The binder covered a largely helical face of the RNA-binding protein KhpA from Chloroflexota, where hydrophobic side chains lie among lysines and arginines.

Target sequence: MDYKKLHDLLEFIAKGLVNDPESVKVDSSIEENTVHLKLSVATEDIGRVIGKQGRVANSIRHLLRAAASREGMQVIMDVVEPE

Starting binder, an 82-residue minibinder: SEEEEEKVEKLVDELDEAFDEQLEEVIEELKISDPEDKKFVKNFANALKDVLKIIVEEYGGTIDKDAIISKFKSFVKDLLED

Folding the sequences together gives this model.
Amino acid sequence: MDYKKLHDLLEFIAKGLVNDPESVKVDSSIEENTVHLKLSVATEDIGRVIGKQGRVANSIRHLLRAAASREGMQVIMDVVEPE
Amino acid sequence: SEEEEEKVEKLVDELDEAFDEQLEEVIEELKISDPEDKKFVKNFANALKDVLKIIVEEYGGTIDKDAIISKFKSFVKDLLED
Repeated sequence: MDYKKLHDLLEFIAKGLVNDPESVKVDSSIEENTVHLKLSVATEDIGRVIGKQGRVANSIRHLLRAAASREGMQVIMDVVEPE
Repeated sequence: SEEEEEKVEKLVDELDEAFDEQLEEVIEELKISDPEDKKFVKNFANALKDVLKIIVEEYGGTIDKDAIISKFKSFVKDLLED
């Protein structure tokens, strides 16, 4: 699987979740069999993406891993603060 | 409030029902016969449902079910055709 599909999936979910969809950015890269996704959102939306005790972020990670597993790929997602 | 909690529960139930129906339609529409592919699609659909349920439960809000179902179908098609 091309990691663009994982990028697009994360972007779709994040834009539906946050109060400022225009600030959503996903930076993606691949190293060997691992896709790295950096999700950037407005500062006010960081808590929404993480959720109480990380529940939201962890559910998104589980979804991304399910999508990536069909191709035998690993995925790492980090929520980053905007510059 | 009890009214907001009831609205959230109804929305979550509607998501469950919509995804279960769409899962069967996707399997038939894409002619998915390989048991491992069926297992993948079911696991992916369940993971997506869990994301949406958690978001609705924590934050509430309006969910465009038709848009989400459309994205689910499109994504499954793209995953399996590769």

The binder's second helix ran from the target's Arg70, across Leu63, to Arg55 and Leu17, while its third helix lay against the target's Lys5, Leu9 and Phe12. All structures and effects on binding were computed, and none was measured experimentally. Each step made mutations in the best binder so far, called the parent.

## Step 1: positions 67 and 80

Mutating alanine 67 to leucine and leucine 80 to arginine was predicted to weaken binding. In the third helix, Leu67 rested against the target's Phe12, which alanine had only grazed. Arg80, however, lost leucine's contact with the target's Arg70, possibly through repulsion between like charges. The starting design remained the parent.

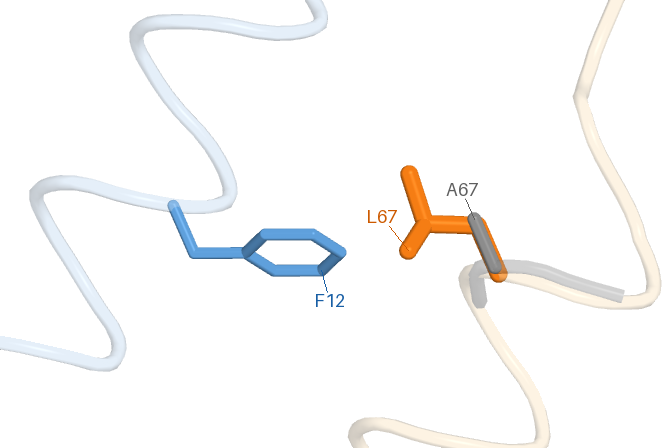
Alanine 67 to leucine beside the target's Phe12, with the old side chain gray, the new one orange and target residues blue. Only one of the repeated predictions is pictured each time, with dashes for its possible hydrogen bonds; the text goes by what most predictions agree on, which may be fewer bonds.

## Step 2: positions 58 and 71

With glutamate 58 changed to aspartate and lysine 71 to methionine, the predicted grip was far looser. The shorter Asp58 kept the salt bridge to the target's Arg55 but no longer touched Lys52 or hydrogen-bonded to its backbone, suggesting that reach mattered. Met71 still met the target's Phe12, while the binder's Phe75 and Asp82 lost hold of Lys5. Both mutations were dropped.

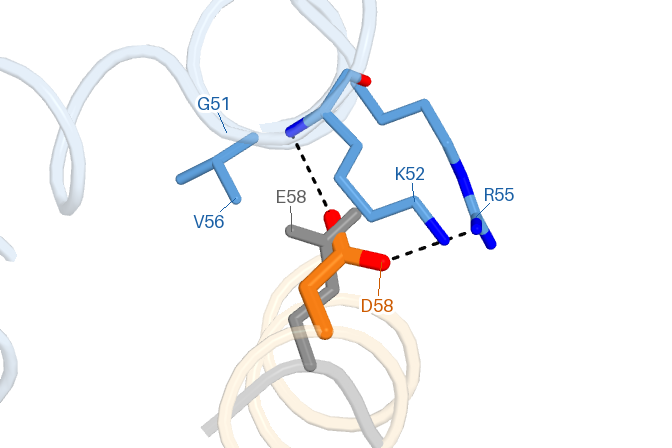
Glutamate 58 to aspartate, with the target's Lys52 and Arg55.

## Step 3: positions 44 and 80

When phenylalanine 44 was changed to methionine and leucine 80 to tryptophan, looser binding was predicted. The second-helix Phe44 had spanned the target's Leu9, Leu63 and Ala67. Methionine reached only Ala66 and Ala67, probably filling this hydrophobic patch less well. Trp80 preserved the contact with the target's Arg70. The parent was kept.

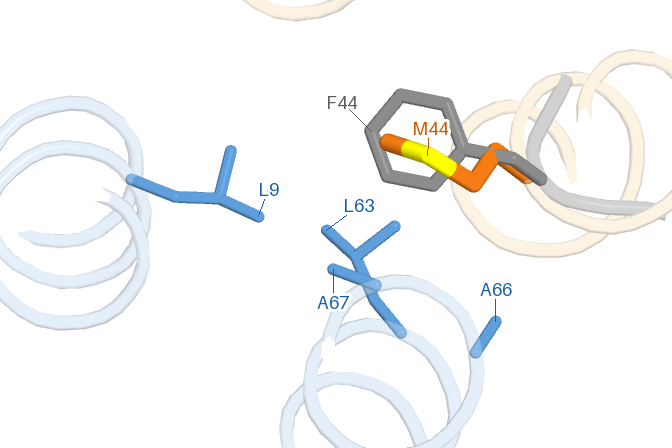
Phenylalanine 44 to methionine, with the target's Leu9, Leu63, Ala66 and Ala67.

## Step 4: positions 44 and 47

Changing phenylalanine 44 to tryptophan and alanine 47 to valine greatly weakened predicted binding. The variant could not be placed reliably on the target, so its contacts were unknown, and it was discarded. Both original residues touched the target's Leu63, and enlarging them together may have crowded that site.

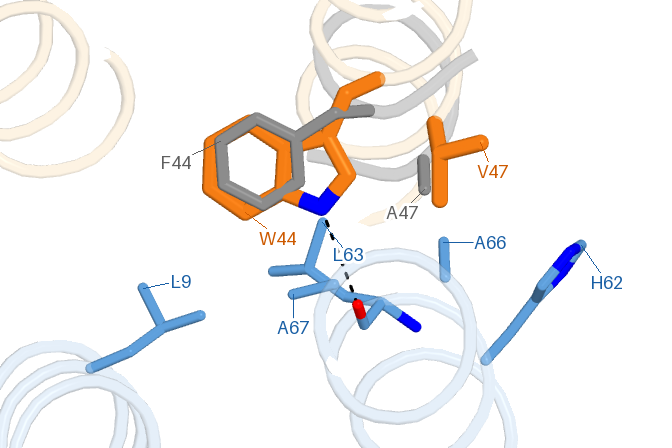
Phenylalanine 44 to tryptophan and alanine 47 to valine, around the target's Leu63.

## Step 5: positions 48 and 78

The variant carrying leucine 48 to tyrosine and aspartate 78 to lysine had a tighter predicted grip. Leu48 had touched only the target's Leu63, whereas tyrosine also reached Phe12, plausibly joining the two in one hydrophobic cluster. Lys78 kept a backbone hydrogen bond to the target's Lys5, as expected of a bond that needs no particular side chain.

Nearby, the binder's Phe75 traded the target's Lys5 and Ala67 for Asp8 and Phe12, Leu79 gained Ala67, and Asp82 lost its salt bridge to Lys5. The two mutations could not be credited separately, and both passed into the new parent.

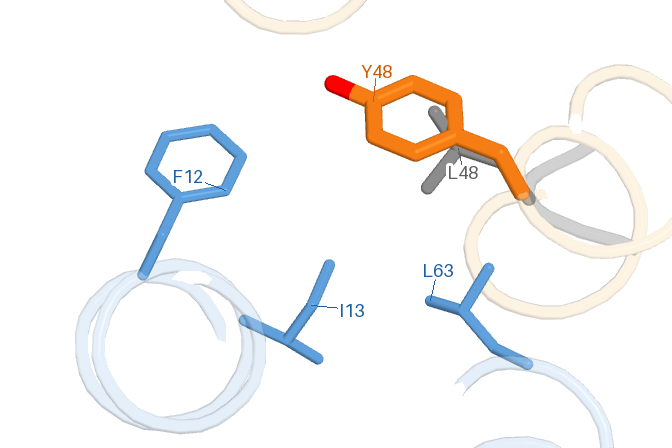
Leucine 48 to tyrosine, with the target's Phe12, Ile13 and Leu63.

## Step 6: positions 59 and 62

With tyrosine 59 changed to phenylalanine and threonine 62 to alanine, predicted binding held about steady. Removing the hydroxyl cost the hydrogen bonds to the backbone of the target's Gly47 and Arg48. The ring stayed against Leu17 and Arg48 and added Val56, which may have compensated. Binder position 62, in a loop, made no lasting contact either way. Neither mutation was adopted.

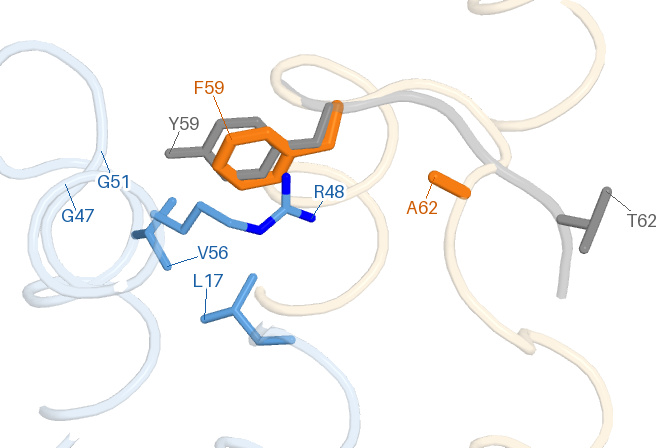
Tyrosine 59 to phenylalanine and threonine 62 to alanine, with the target's Leu17, Gly47, Arg48 and Val56.

## Step 7: positions 51 and 55

Mutating valine 51 to tryptophan and isoleucine 55 to phenylalanine was predicted to weaken binding. Trp51 retained the target's Ile13, Ser59 and Leu63 but lost Ile60, and Phe55 merely kept Leu17. The binder's Tyr59 also lost its bond to Gly47. The bulkier rings may have shifted the second helix, and the parent stood.

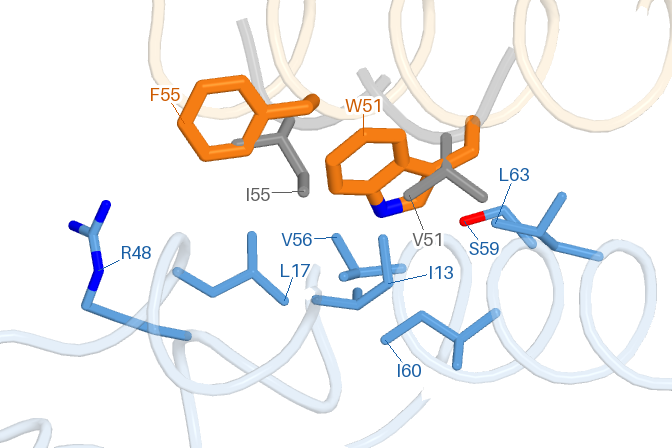
Valine 51 to tryptophan and isoleucine 55 to phenylalanine, with the target's Ile13, Leu17, Ser59, Ile60 and Leu63.

## Step 8: positions 58 and 81

After glutamate 58 to arginine and glutamate 81 to arginine, the modelled grip was looser. Glu58 had touched the target's Lys52 and Val56 and paired with Arg55, whereas arginine only brushed Val56, probably repelled by its basic neighbours. The binder's Tyr48, Ile54 and Tyr59 lost contacts too, while position 81 stayed peripheral. The variant was set aside.

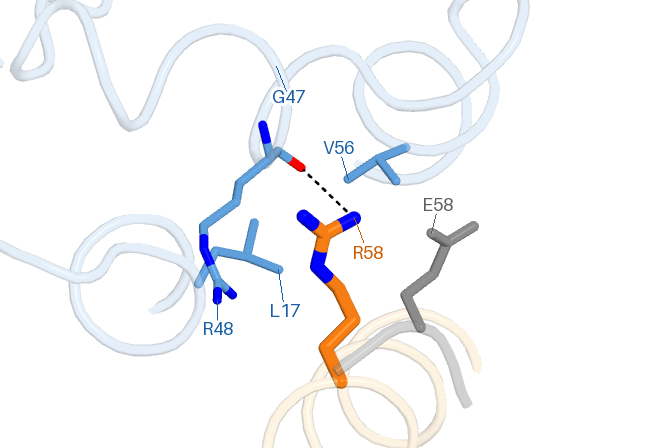
Glutamate 58 to arginine near the target's Arg48 and Val56, with the old binder overlaid on the new pose.

## Step 9: positions 40 and 80

Introducing phenylalanine 40 to tyrosine and leucine 80 to aspartate gave much looser computed binding. Tyr40 kept the ring against the target's Ala67 and Arg70 and added a hydrogen bond to the Ala67 backbone. Asp80, despite its complementary charge, made no stable contact with Arg70, and the binder's Leu79 left Ala67. Lost hydrophobic contact may have outweighed the new bond. The parent was unchanged.

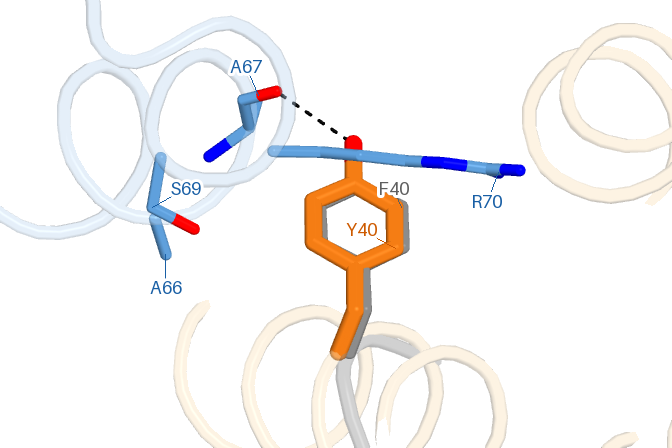
Phenylalanine 40 to tyrosine, with the target's Ala67 and Arg70.

## Step 10: positions 40 and 71

Changing phenylalanine 40 to leucine and lysine 71 to glutamate sharply weakened predicted binding. Leu40 kept the target's Arg70 but not Ala67, and Glu71 still lay against Phe12. Further along the third helix, the binder's Lys78 and Leu80 lost their contacts with Lys5 and Arg70, hinting at a wider disturbance. Both mutations were rejected.

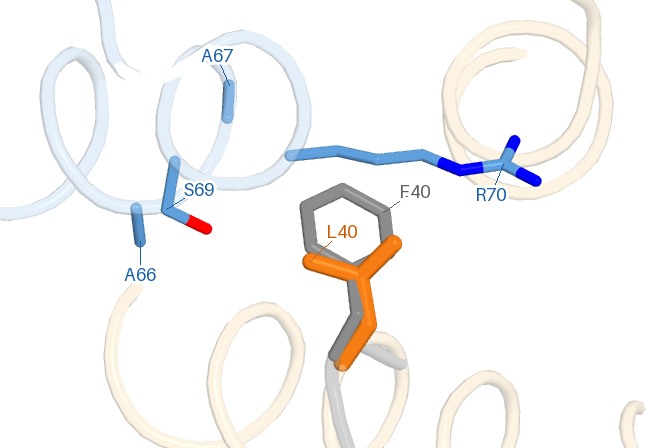
Phenylalanine 40 to leucine, with the target's Ala67 and Arg70.

## Step 11: positions 48 and 80

The variant with tyrosine 48 to methionine and leucine 80 to tryptophan was predicted to grip far more loosely. Met48 kept the target's Leu63 but exchanged Phe12 for Ile13, while Trp80 again touched Arg70. Losing the contact between aromatic rings may have contributed, although Trp80 had also accompanied a decline in step 3. The parent was retained.

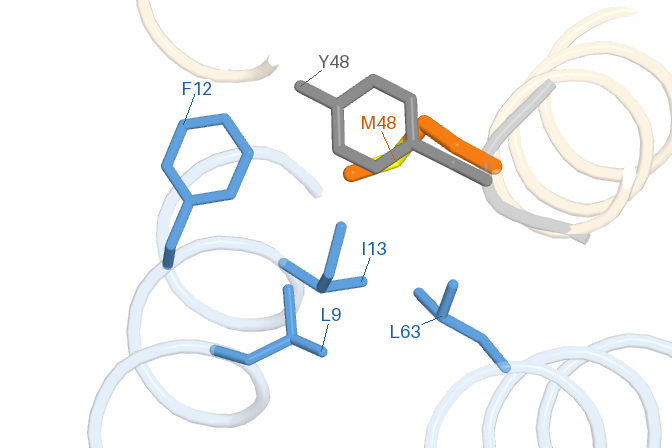
Tyrosine 48 to methionine, with the target's Phe12, Ile13 and Leu63.

## Step 12: positions 71 and 80

When lysine 71 became arginine and leucine 80 became serine, much looser binding was predicted. The small, polar Ser80 no longer held the target's Arg70. Arg71 preserved both the positive charge and the contact with the target's Phe12, so the contacts revealed no cost at that position. The pair was dropped.

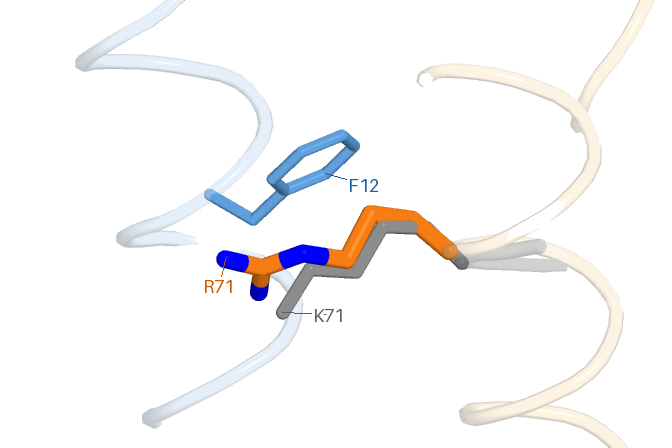
Lysine 71 to arginine, with the target's Phe12.

## Step 13: positions 40 and 58

Mutating phenylalanine 40 to glutamine and glutamate 58 to arginine weakened modelled binding. Gln40 hydrogen-bonded to the target's Arg70 but gave up Ala67. Arg58 found no lasting partner, and the binder's Ile54 and Tyr59 again lost contacts, consistent with a positive charge being unwelcome near the target's Arg55. The parent stood.

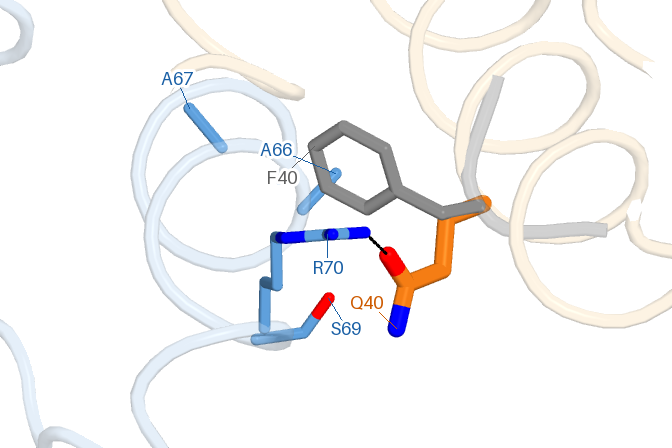
Phenylalanine 40 to glutamine, with the target's Ala67 and Arg70.

## Step 14: positions 48 and 75

With tyrosine 48 changed to glutamate and phenylalanine 75 to methionine, the predicted grip was far looser. Glu48 lost the target's Phe12 and scarcely reached Leu63, a charged group probably being ill suited to that nonpolar patch. Met75 kept the target's Leu9 and Phe12 but not Asp8, and the binder's Phe44 left Ala67. Neither mutation was kept.

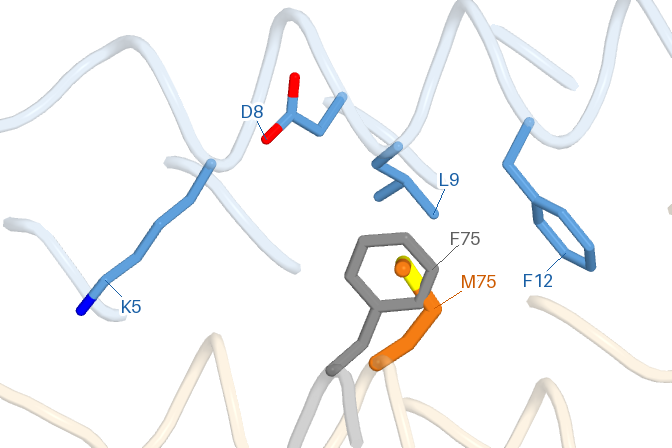
Phenylalanine 75 to methionine, with the target's Asp8, Leu9 and Phe12.

## Step 15: positions 40 and 58

Introducing phenylalanine 40 to tyrosine and glutamate 58 to proline gave looser predicted binding. Tyr40 again bonded to the backbone of the target's Ala67. Pro58 gave up Lys52, Arg55 and Val56 and only grazed the target's Arg48. Proline may also have distorted the helix, since the binder's Val51, Ile54 and Tyr59 lost contacts. The variant was discarded.

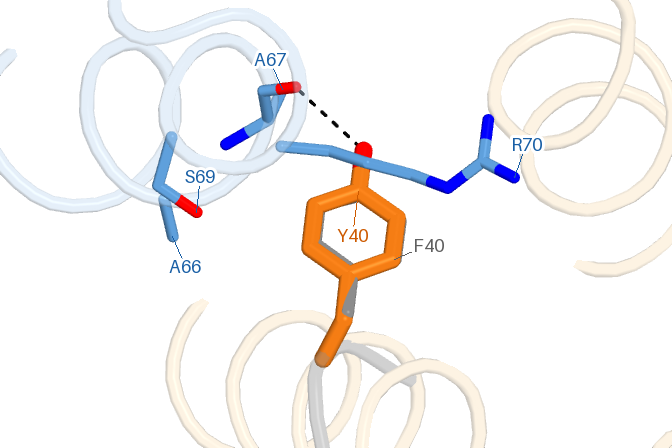
Phenylalanine 40 to tyrosine, with the target's Ala66, Ala67 and Arg70.

## Step 16: positions 58 and 78

Changing glutamate 58 to glutamine and lysine 78 to valine left predicted binding about the same. Gln58 lacked the salt bridge to the target's Arg55 but lay against Gly51 and Lys52 and bonded to the Lys52 backbone, suggesting that a polar side chain of glutamate's length could suffice. Val78 kept the backbone bond to the target's Lys5 and also nestled against it. The parent was not replaced.

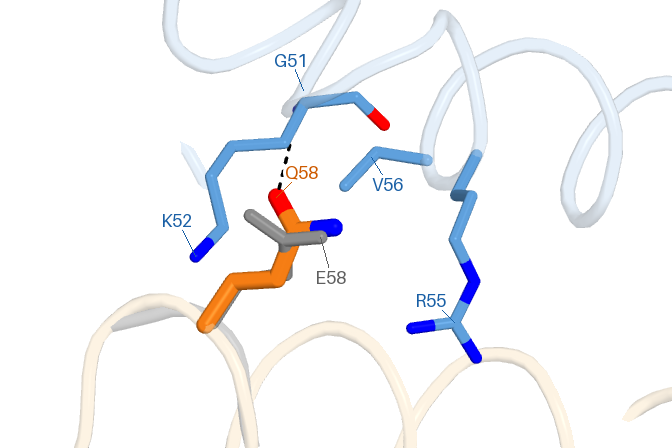
Glutamate 58 to glutamine, with the target's Gly51, Lys52 and Arg55.

## Step 17: positions 40 and 79

After phenylalanine 40 to leucine and leucine 79 to methionine, the computed grip was hardly tighter or looser. Leu40 again touched only the target's Arg70, and Met79 kept Ala67 while losing Lys5 and a backbone bond to Arg70. The contacts did not explain this tolerance, but the result pointed to Glu71 as the likelier liability in step 10. The parent was kept.

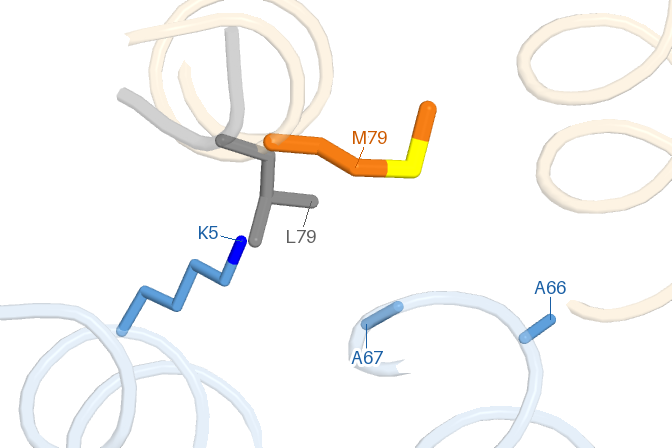
Leucine 79 to methionine, with the target's Lys5 and Ala67.

## Step 18: positions 59 and 75

When tyrosine 59 was changed to phenylalanine and phenylalanine 75 to glutamine, tighter binding was predicted. Phe59 again traded hydrogen bonds for contact with the target's Val56. Gln75 stayed against the target's Leu9 and Phe12 but left Asp8. The binder's Leu79 gained a backbone bond to Lys5, and Glu58 reached Gly51.

Because Phe59 had appeared in the neutral step 6, Gln75 may have made the difference, perhaps by letting the third helix settle, though it was never tested alone. This variant became the parent.

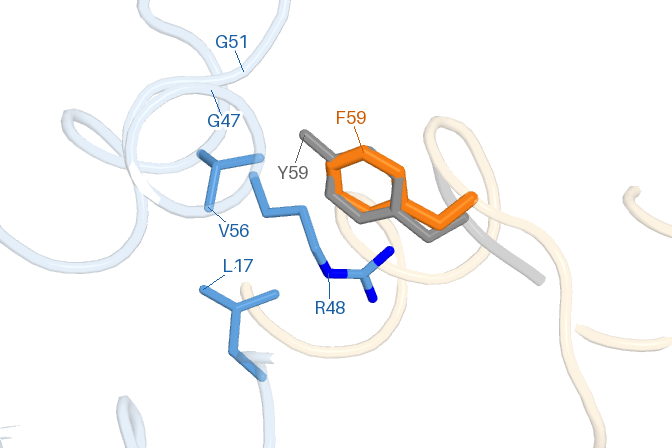
Tyrosine 59 to phenylalanine, with the target's Leu17, Gly47, Arg48 and Val56.

## Step 19: positions 68 and 81

Mutating isoleucine 68 to leucine and glutamate 81 to serine was predicted to weaken binding greatly. Leu68 gained contact with the target's Phe12 while the binder's Tyr48 moved from Phe12 to Ile13, suggesting competition for that ring. The binder's Ser81 and Leu79 no longer made the parent's backbone bonds to Lys5. Both mutations were dropped.

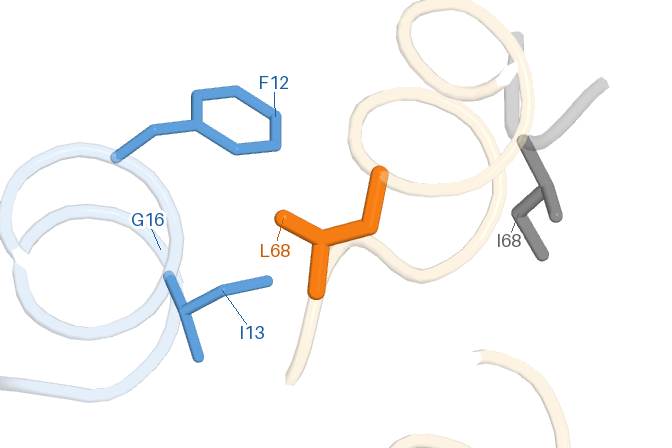
Isoleucine 68 to leucine near the target's Phe12 and Ile13, with the old binder overlaid on the new pose.

## The final design and the target's preferences

The best design came from step 18 and carried leucine 48 to tyrosine, tyrosine 59 to phenylalanine, phenylalanine 75 to glutamine and aspartate 78 to lysine. Its interface was modelled with confidence, and its predicted binding was far better than at the start.

Final binder: SEEEEEKVEKLVDELDEAFDEQLEEVIEELKISDPEDKKFVKNFANAYKDVLKIIVEEFGGTIDKDAIISKFKSQVKKLLED

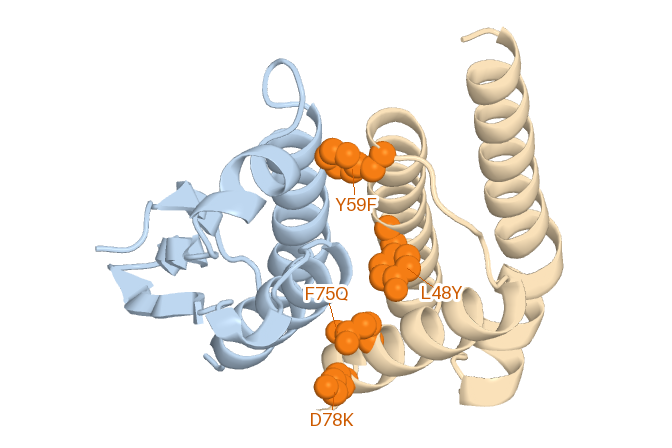
The final complex, with the target pale blue, the binder pale orange and the side chains that differ from the start as orange spheres.

Since mutations came in pairs, preferences at single positions remained inferences. The predictions favored a hydrophobic second helix in which the binder's Phe44, Ala47, Tyr48 and Val51 surrounded the target's Leu63, with Tyr48 extending to Phe12. They also favored a ring at binder position 59 against the target's Leu17 and Arg48, and glutamate or glutamine at 58 beside Lys52. Acidic Asp37 and Glu57 paired with the target's Arg70 and Arg55.

On the third helix, the predictions favored Lys71 and Gln75 against the target's Phe12, and Leu80 against Arg70. Every variant replacing Lys71 or Leu80 fared worse, whereas some substitutions at 40, 78 and 79 were tolerated. The predictions argued against added bulk at binder positions 44, 47, 51 and 55, against displacing Tyr48 or making it acidic, and against aspartate, arginine or proline at 58.